Side-chain swaps in an antibody Fv against a PadR regulator

The target is a transcription regulator PadR C-terminal domain-containing protein from Actinomycetes.

Target sequence: MKPDDLRRHLDEEARFFAEAAARYEEYPKAKDRGEFGDSPQTRSMRIAIEAGVRLYRTLAEWAEWAKTVPPNSSATTDS

Starting Fv, numbered sequentially along each chain: VH: QVQLQQSDAELVKPGASVKISCKASGYNFEIYETHWAKQKPEQGLEWIGYIFPLFDSIKYNEKFKGKATLTADKSSSTAYMQLNSLTSEDSAVYFCKREDKGHWGQGTTLTVSS VL: DIQMTQSPASLSVSVGETVTITCRASENIDKYLAWYQQKQGKSPQLLVYAADKLADGVPSRFSGSGSGTQYSLKINSLQSEDFGSYYCQHYDDFPYTFGGGTRLEIK

In silico complex, binder last:
């Protein structure tokens, strides 16, 4: 894989994960604003979705970090 | 403004199937459970189940498993309930309701008649 | 399933009176109980949730109380617009179930 192709892939992944985090985040925000009833089911869902938000946020951060790593160039190896 | 608009009343024959729709507007349909309830003219209300579009999660009252099928279309913000193998016992008003403190559809009357 | 036993089934009262409607759950529902009002031909409307919390816009003459298996809805100084049917519903665990309803008629 060429370095530019890897960077393009990581850009796409970072955007995807960040958008997923933002989409999931709407539920905890709405729940915390009192837009939902207070029931065992909504409390459980609040916790589960928070895990998803944190997971996707971490993956987005990973993808952004990966873009800063120097390319693993196949040109650094001469045979 | 939050609104749940249900499809029109249905008159159907025994043995048929019907699909009732519930179109949501004014809110993020994907992050709210949409619940369904049945009300017979002389009876109280029965909870059928819900669908949560974000995860495509569905929960049924066991009484309605096999009778009702819940689906949702995120792109049109519409929940659906299909009722199968209809009998006169299925004649009722059916409501959809957003998971929260007070948003109900207007109801859909189903009449199953020979 | 948790059974909700609601009483009375019907009640005929005059404007200005105070009424109490009760619901008993077959097992503890930890105050996960709502009260709804339904006018003829209309959708149910939430009055009370969490057993004793008034929904937005509901007049203060309505109040809910109870814990464990015993719950009540009280309407002080009944108004003509209060007639209709009333239902309790628990939402503690699945399936959710409703009480049989109370028809409130103005004498």
């Amino acid at each position: 894989m060429k370095p530019d192709d890897l960077r393009r892939h990581l850009d796409e992944e970072a955007r995807f994960f960040a958008e997923a985090a933002a989409r999931y985040e709407e539920y905890p925000k709405a729940k915390d604003r009192g837009e939902f009833g207070d029931s065992p089911q909504t409390r459980s869902m609040r916790i589960a979705i928070e895990a998803g938000v944190r997971l996707y946020r971490t993956l987005a951060e990973w993808a952004e970090w990966a873009k800063t790593v120097p390319p693993n160039s196949s040109a650094t190896t001469d045979s | 403004q939050v609104q749940l608009q249900q499809s029109d009343a249905e008159l159907v024959k025994p043995g048929a199937s019907v699909k009732i729709s519930c179109k949501a507007s004014g809110y993020n349909f994907e992050i709210y459970e949409t619940h369904w309830a049945k009300q017979k003219p002389e009876q109280g209300l029965e909870w059928i189940g819900y669908i949560f579009p974000l995860f495509d999660s569905i929960k049924y009252n066991e009484k309605f498993k096999g009778k009702a099928t819940l689906t949702a279309d995120k792109s049109s913000s519409t929940a659906y309930m299909q009722l199968n193998s209809l009998t006169s016992e299925d004649s009722a008003v059916y409501f959809c309701k957003r998971e929260d403190k007070g948003h109900w559809g207007q109801g859909t009357t189903l009449t199953v008649s020979s | 399933d948790i059974q909700m036993t609601q009483s009375p089934a019907s009640l005929s009262v005059s404007v200005g009176e105070t009424v109490t409607i009760t619901c008993r759950a077959s097992e503890n529902i930890d105050k996960y109980l709502a009260w709804y009002q339904q006018k003829q031909g209309k959708s149910p409307q939430l009055l009370v949730y969490a057993a004793d919390k008034l929904a937005d816009g509901v007049p203060s003459r309505f109040s809910g109380s109870g814990s464990g298996t015993q719950y009540s809805l009280k309407i002080n100084s009944l108004q003509s617009e209060d007639f209709g049917s009333y239902y309790c519903q628990h939402y503690d665990d699945f399936p959710y179930t409703f009480g049989g309803g109370t028809r409130l008629e103005i004498k």

Every structure and every change in binding described here is a computed prediction, and none has been measured.

Round 1 pairs heavy-chain F52Y with light-chain Y32I. The phenylalanine rests against target Y27, M45 and I49, and the original tyrosine against target S39 and P40. The pair is predicted to weaken binding. No reliable pose emerges, so contacts cannot explain the loss, and the starting design stays the baseline.

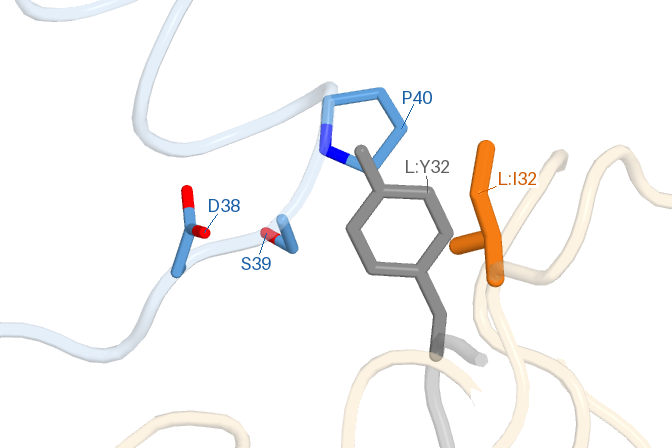
Light-chain Y32I beside target D38, S39 and P40, with the old side chain gray, the new one orange and target residues blue. Here and below, any dashes link polar atoms that lie close in one sampled model; some don't hold up in repeat predictions, and the text doesn't count them.

Round 2 tries heavy-chain K101F and light-chain D92Y. The lysine hydrogen-bonds to the backbone of target G34, while the aspartate's own backbone bonds to target Q41. Predicted affinity is about the same, and neither swap is kept. The phenylalanine finds no lasting partner. The tyrosine keeps the backbone bond and meets target P40, and heavy-chain E99 gains a salt bridge to target K31. Gains and losses may cancel.

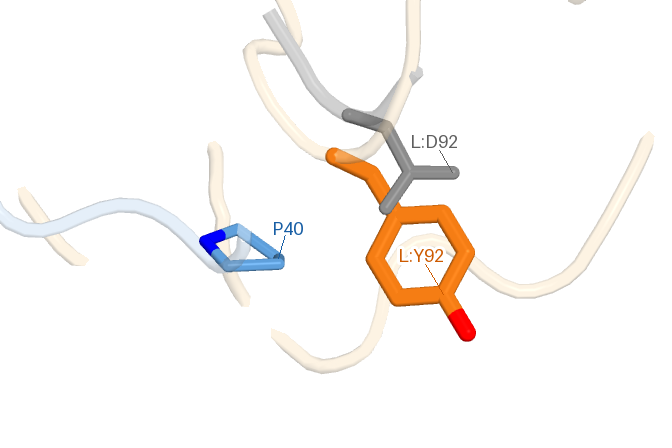
Light-chain D92Y beside target P40.

Round 3 combines light-chain D92Y, at that same backbone bond, with heavy-chain F52L, replacing the ring against target Y27, M45 and I49. The variant scores about level with the baseline and is set aside. The bond to target Q41 survives, while the leucine only grazes target M45. The ring seems dispensable here, unless the tyrosine compensates.

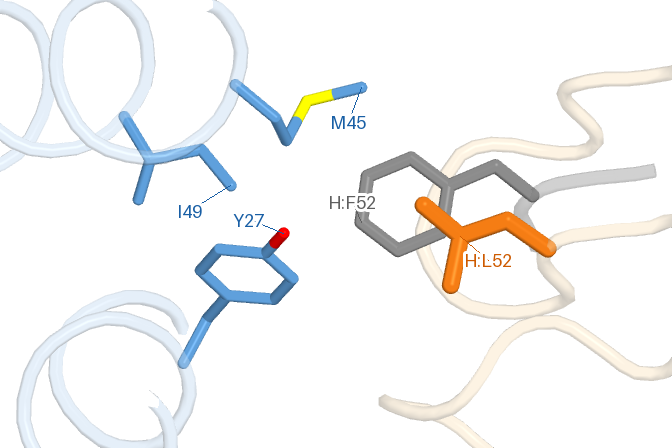
Heavy-chain F52L with target Y27, M45 and I49.

Round 4 makes light-chain Y32F and D92W, where the old residues contact target S39 and P40, and target Q41, respectively. Predicted affinity is lower. The complex cannot be placed with confidence, leaving open whether the missing hydroxyl or the bulky indole is responsible.

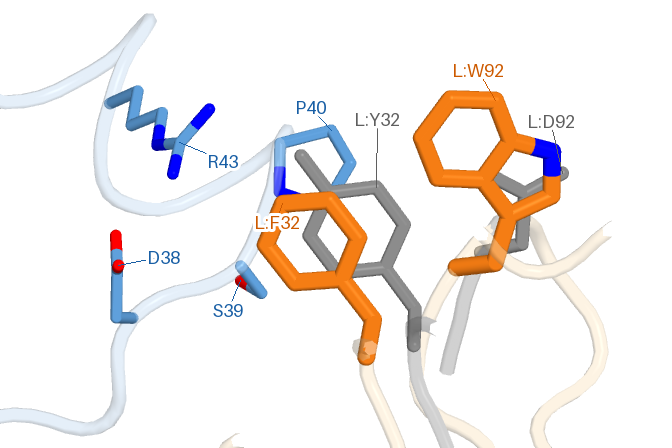
Light-chain Y32F and D92W with target D38, S39, P40 and R43.

Round 5 brings heavy-chain I31W and Y32K together with light-chain Y96L. The isoleucine lies against target E26 and Y27, the heavy-chain tyrosine hydrogen-bonds to target E35 and touches F36, and the light-chain tyrosine brushes target Q41. These swaps are predicted to destabilize the complex. Tryptophan might crowd the target helix, but there is no dependable pose to confirm it.

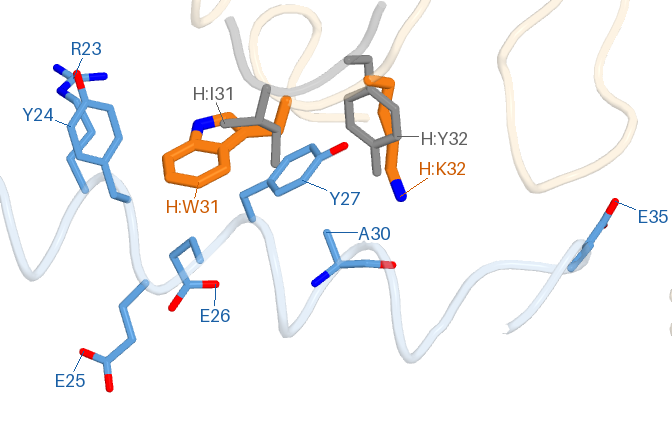
Heavy-chain I31W and Y32K with target residues including E26, Y27, A30 and E35.

Round 6 tests heavy-chain F52Y, L54F and D100P. The phenylalanine and leucine together cover target Y24, Y27, M45 and I49, and the aspartate skims the target's E35 to G37 loop. The design scores below the baseline, with no trustworthy pose. Both variants carrying F52Y lose ground, though neither isolates it.

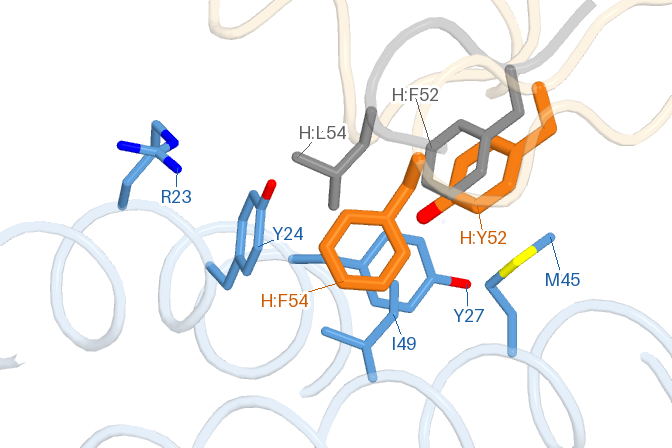
Heavy-chain F52Y and L54F with target R23, Y24, Y27, M45 and I49.

Round 7 makes heavy-chain Y32E and K101Q. The tyrosine contacts target E35 and F36, and the lysine bonds to the backbone of target G34. The pair is predicted to strengthen binding greatly and becomes the baseline. Neither new residue holds a steady contact. Instead, heavy-chain D100 forms a salt bridge with target K31, and light-chain L46 and Y49 settle against target F36 and E35, respectively. The benefit looks indirect, perhaps a better seating of the target loop, and cannot be assigned to either swap.

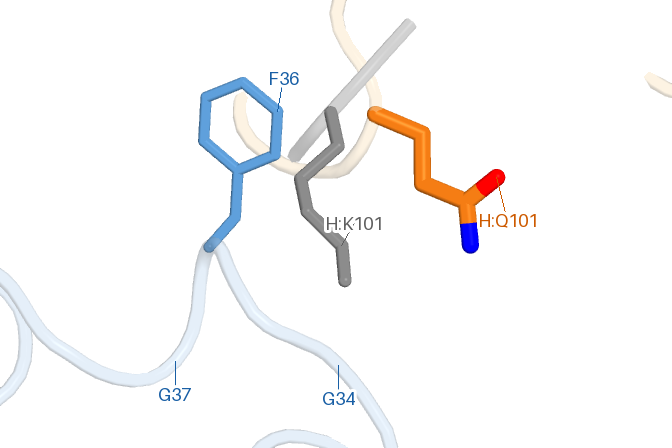
Heavy-chain K101Q with target G34, F36 and G37.

Round 8 tries heavy-chain L54D with light-chain Y91I and F94T. The leucine now touches target R23 and Y24, the tyrosine target S39, and the phenylalanine target Q41. Predicted affinity is lower than the baseline's. The aspartate hydrogen-bonds to target Y24 and the isoleucine reaches target F36, but the threonine hardly meets target Q41, and light-chain L46 leaves target F36. A new polar bond may not repay the lost nonpolar packing.

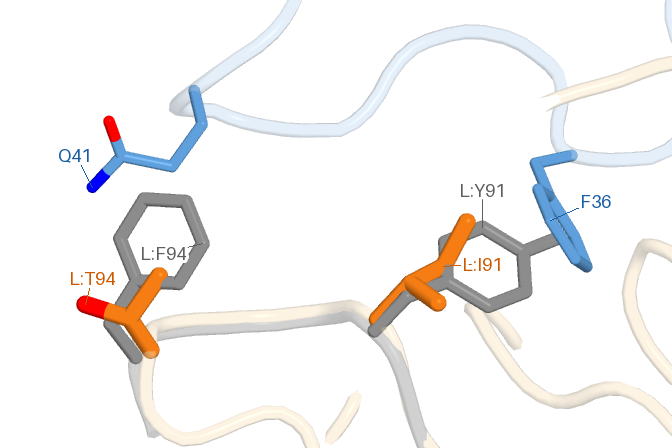
Light-chain Y91I and F94T with target F36 and Q41, the old binder laid onto the new pose.

Round 9 combines heavy-chain E33R and Y50A with light-chain Y49E. Neither heavy-chain residue has a regular target partner, while the light-chain tyrosine, in the framework, lies against target E35 and F36. The combination is predicted to stabilize the complex and is carried forward. The arginine only grazes target Q41 and M45, and the other new residues make no lasting contact. Heavy-chain I31 and E32 now meet target F36, and heavy-chain E99 meets target T42, although the salt bridge to target K31 goes. Repacking around F36 may explain the gain.

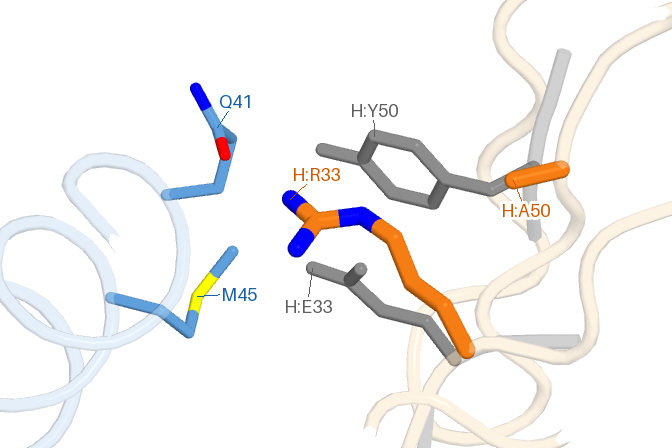
Heavy-chain E33R and Y50A with target Q41 and M45.

Round 10 makes heavy-chain E32F and light-chain Y91S. The glutamate touches target F36, and the tyrosine target S39. This design scores above the baseline and replaces it. The pose shifts, with the phenylalanine lying against target E26, Y27, A30 and F36 and the serine skimming target D38 through Q41. Heavy-chain N28 and D100 gain hydrogen bonds to target E26 and S39, respectively. A nonpolar ring plausibly suits the surface between the target's helix and loop, though the smaller serine may also permit the shift.

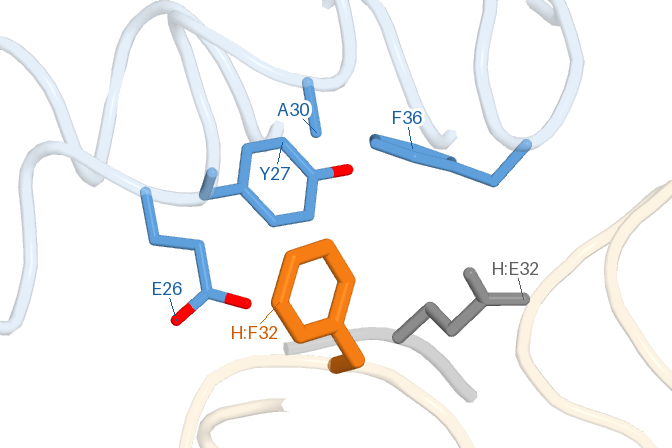
Heavy-chain E32F with target E26, Y27, A30 and F36.

Round 11 tests heavy-chain N28G and light-chain D92A. The asparagine hydrogen-bonds to the backbone of target R23 and, through its own backbone, to target E26. The aspartate's backbone bonds to target Q41. The swaps are predicted to weaken binding. Alanine preserves the backbone bond, but glycine loses hold of the target, and heavy-chain I31 leaves target Y24. A more flexible CDR-H1 is the likelier cause, though the swaps are not separated.

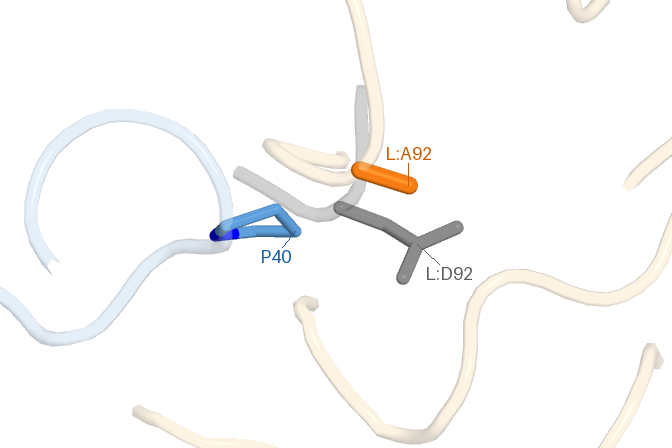
Light-chain D92A beside target P40.

Round 12 makes heavy-chain E99D and Q101E in CDR-H3. The glutamate rests on target F36, while the glutamine touches target G37 and shares a backbone-to-backbone hydrogen bond with target F36. The variant scores below the baseline. The aspartate forms a backbone bond to target G37, which the new glutamate scarcely reaches, and heavy-chain N28, I31 and F32 lose contacts on the target helix. Added negative charge near target E35 and D38 may be unfavorable, or the shorter side chain may reseat the loop.

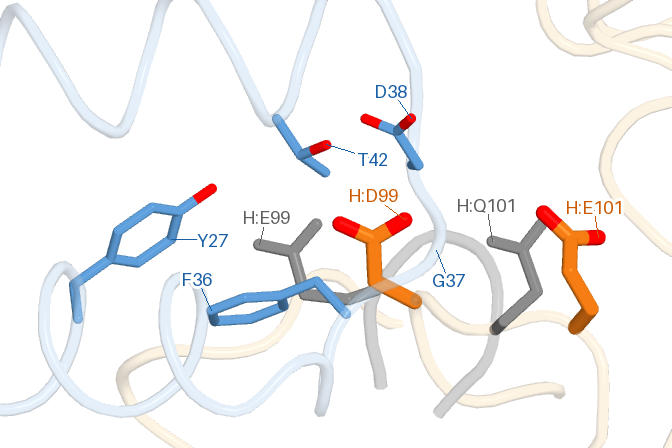
Heavy-chain E99D and Q101E with target Y27, F36, G37, D38 and T42.

Round 13 applies heavy-chain R33E and light-chain E49Y, both returns to starting residues. The arginine brushes target Q41 and M45, and the outgoing glutamate brushes target G34, G37 and D38. Predicted affinity is higher, and this becomes the baseline. Heavy-chain E33 has no steady partner, but the tyrosine lies on target G34 and G37. Heavy-chain R98 gains a salt bridge to target E35, and heavy-chain Q101 trades its bond to target F36 for one to the backbone of target D38. Glycines expose flat backbone that probably suits a ring, and an acid also leaves the vicinity of an acidic loop. Of the round 9 swaps only heavy-chain Y50A remains, though it is never tested alone.

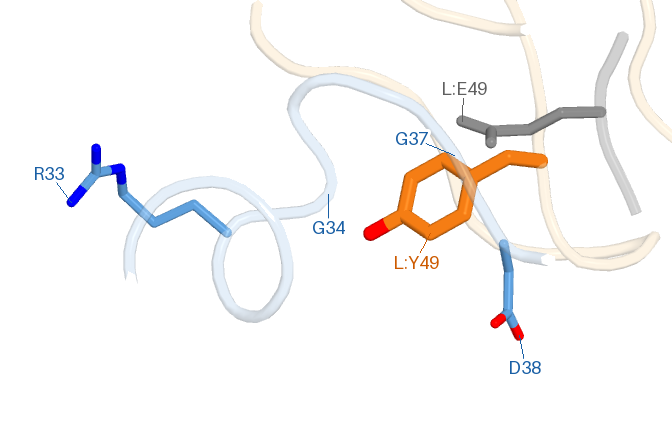
Light-chain E49Y with target R33, G34, G37 and D38.

Round 14 tries heavy-chain Y27T and light-chain Y49N. The heavy-chain tyrosine just reaches target E26, and the light-chain one covers target G34 and G37. The pair is predicted to destabilize the complex severely. The threonine has no lasting contact, while the asparagine touches target F36 and bonds to its backbone. Heavy-chain N28, F32 and R98 lose their links to target E26, F36 and E35, respectively. Either tyrosine may help hold the wider interface in register.

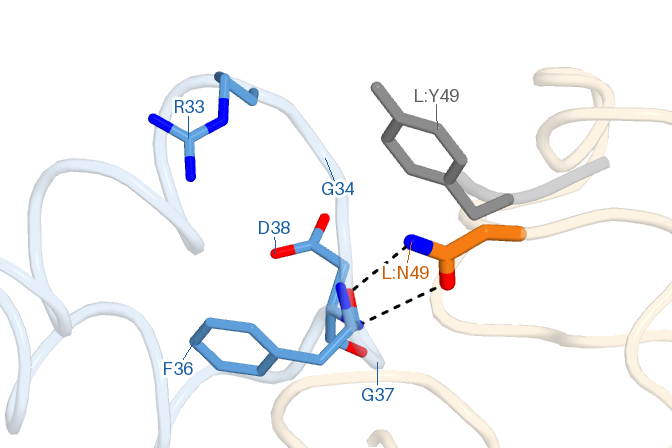
Light-chain Y49N with target R33, G34, F36, G37 and D38.

Round 15 makes heavy-chain K59T and Q101I. The lysine grazes target Q41, and the glutamine touches target G37 and bonds to the backbone of target D38. Predicted affinity is lower. The threonine makes no steady contact. The isoleucine leans on target F36 and D38, and heavy-chain D100 regains its bond to target S39. An isoleucine side chain cannot hydrogen-bond to the loop's backbone, which may account for the loss.

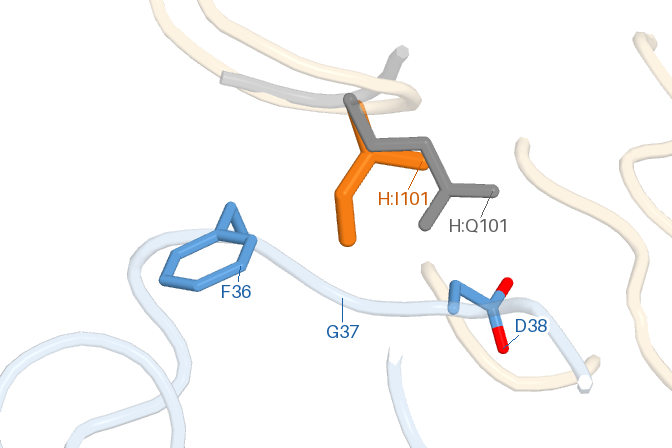
Heavy-chain Q101I with target F36, G37 and D38.

The best design overall is the round 13 baseline, which differs from the start by heavy-chain Y32F, Y50A and K101Q and light-chain Y91S. Its predicted affinity is far higher than the start's, and its interface is modelled with confidence.

Final sequence: VH: QVQLQQSDAELVKPGASVKISCKASGYNFEIFETHWAKQKPEQGLEWIGAIFPLFDSIKYNEKFKGKATLTADKSSSTAYMQLNSLTSEDSAVYFCKREDQGHWGQGTTLTVSS VL: DIQMTQSPASLSVSVGETVTITCRASENIDKYLAWYQQKQGKSPQLLVYAADKLADGVPSRFSGSGSGTQYSLKINSLQSEDFGSYYCQHSDDFPYTFGGGTRLEIK

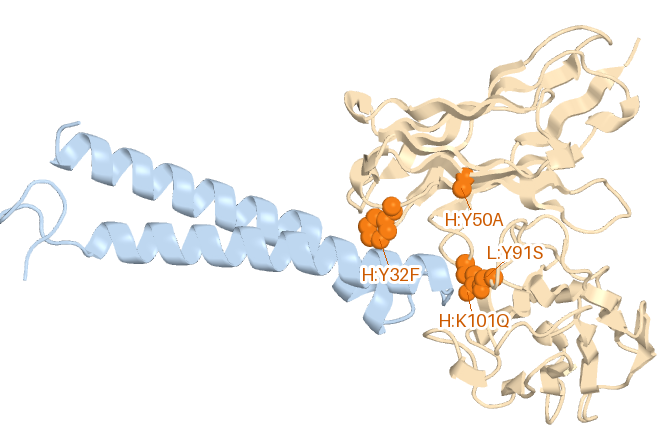
The whole final complex, with the target pale blue, the binder pale orange and side chains that differ from the start as orange spheres.

The predictions favor a binder that meets the target's helices with nonpolar side chains. Heavy-chain I31 covers target Y24 and Y27, heavy-chain F32 bridges that helix and target F36, and heavy-chain N28 anchors the edge at target E26. Heavy-chain F52 and F55 cover target M45, with leucine tolerated at position 52 in one pairing.

Along the target's G34 to Q41 stretch, they favor rings mixed with polar partners. Light-chain Y49 covers the glycines, light-chain Y32 lies along target D38 to P40, and light-chain F94 and Y96 meet target Q41. Heavy-chain R98 pairs with target E35, heavy-chain E99 rests on target F36, and the neutral heavy-chain Q101 and light-chain S91 bond to the backbone of target D38.

Because the swaps come in groups, the cautions are tentative. The predictions disfavor glycine at heavy-chain 28, tyrosine at heavy-chain 52, glutamate or isoleucine at heavy-chain 101, and replacing light-chain Y32. In the final setting they most strongly disfavor trading heavy-chain Y27 and light-chain Y49 together for small polar residues.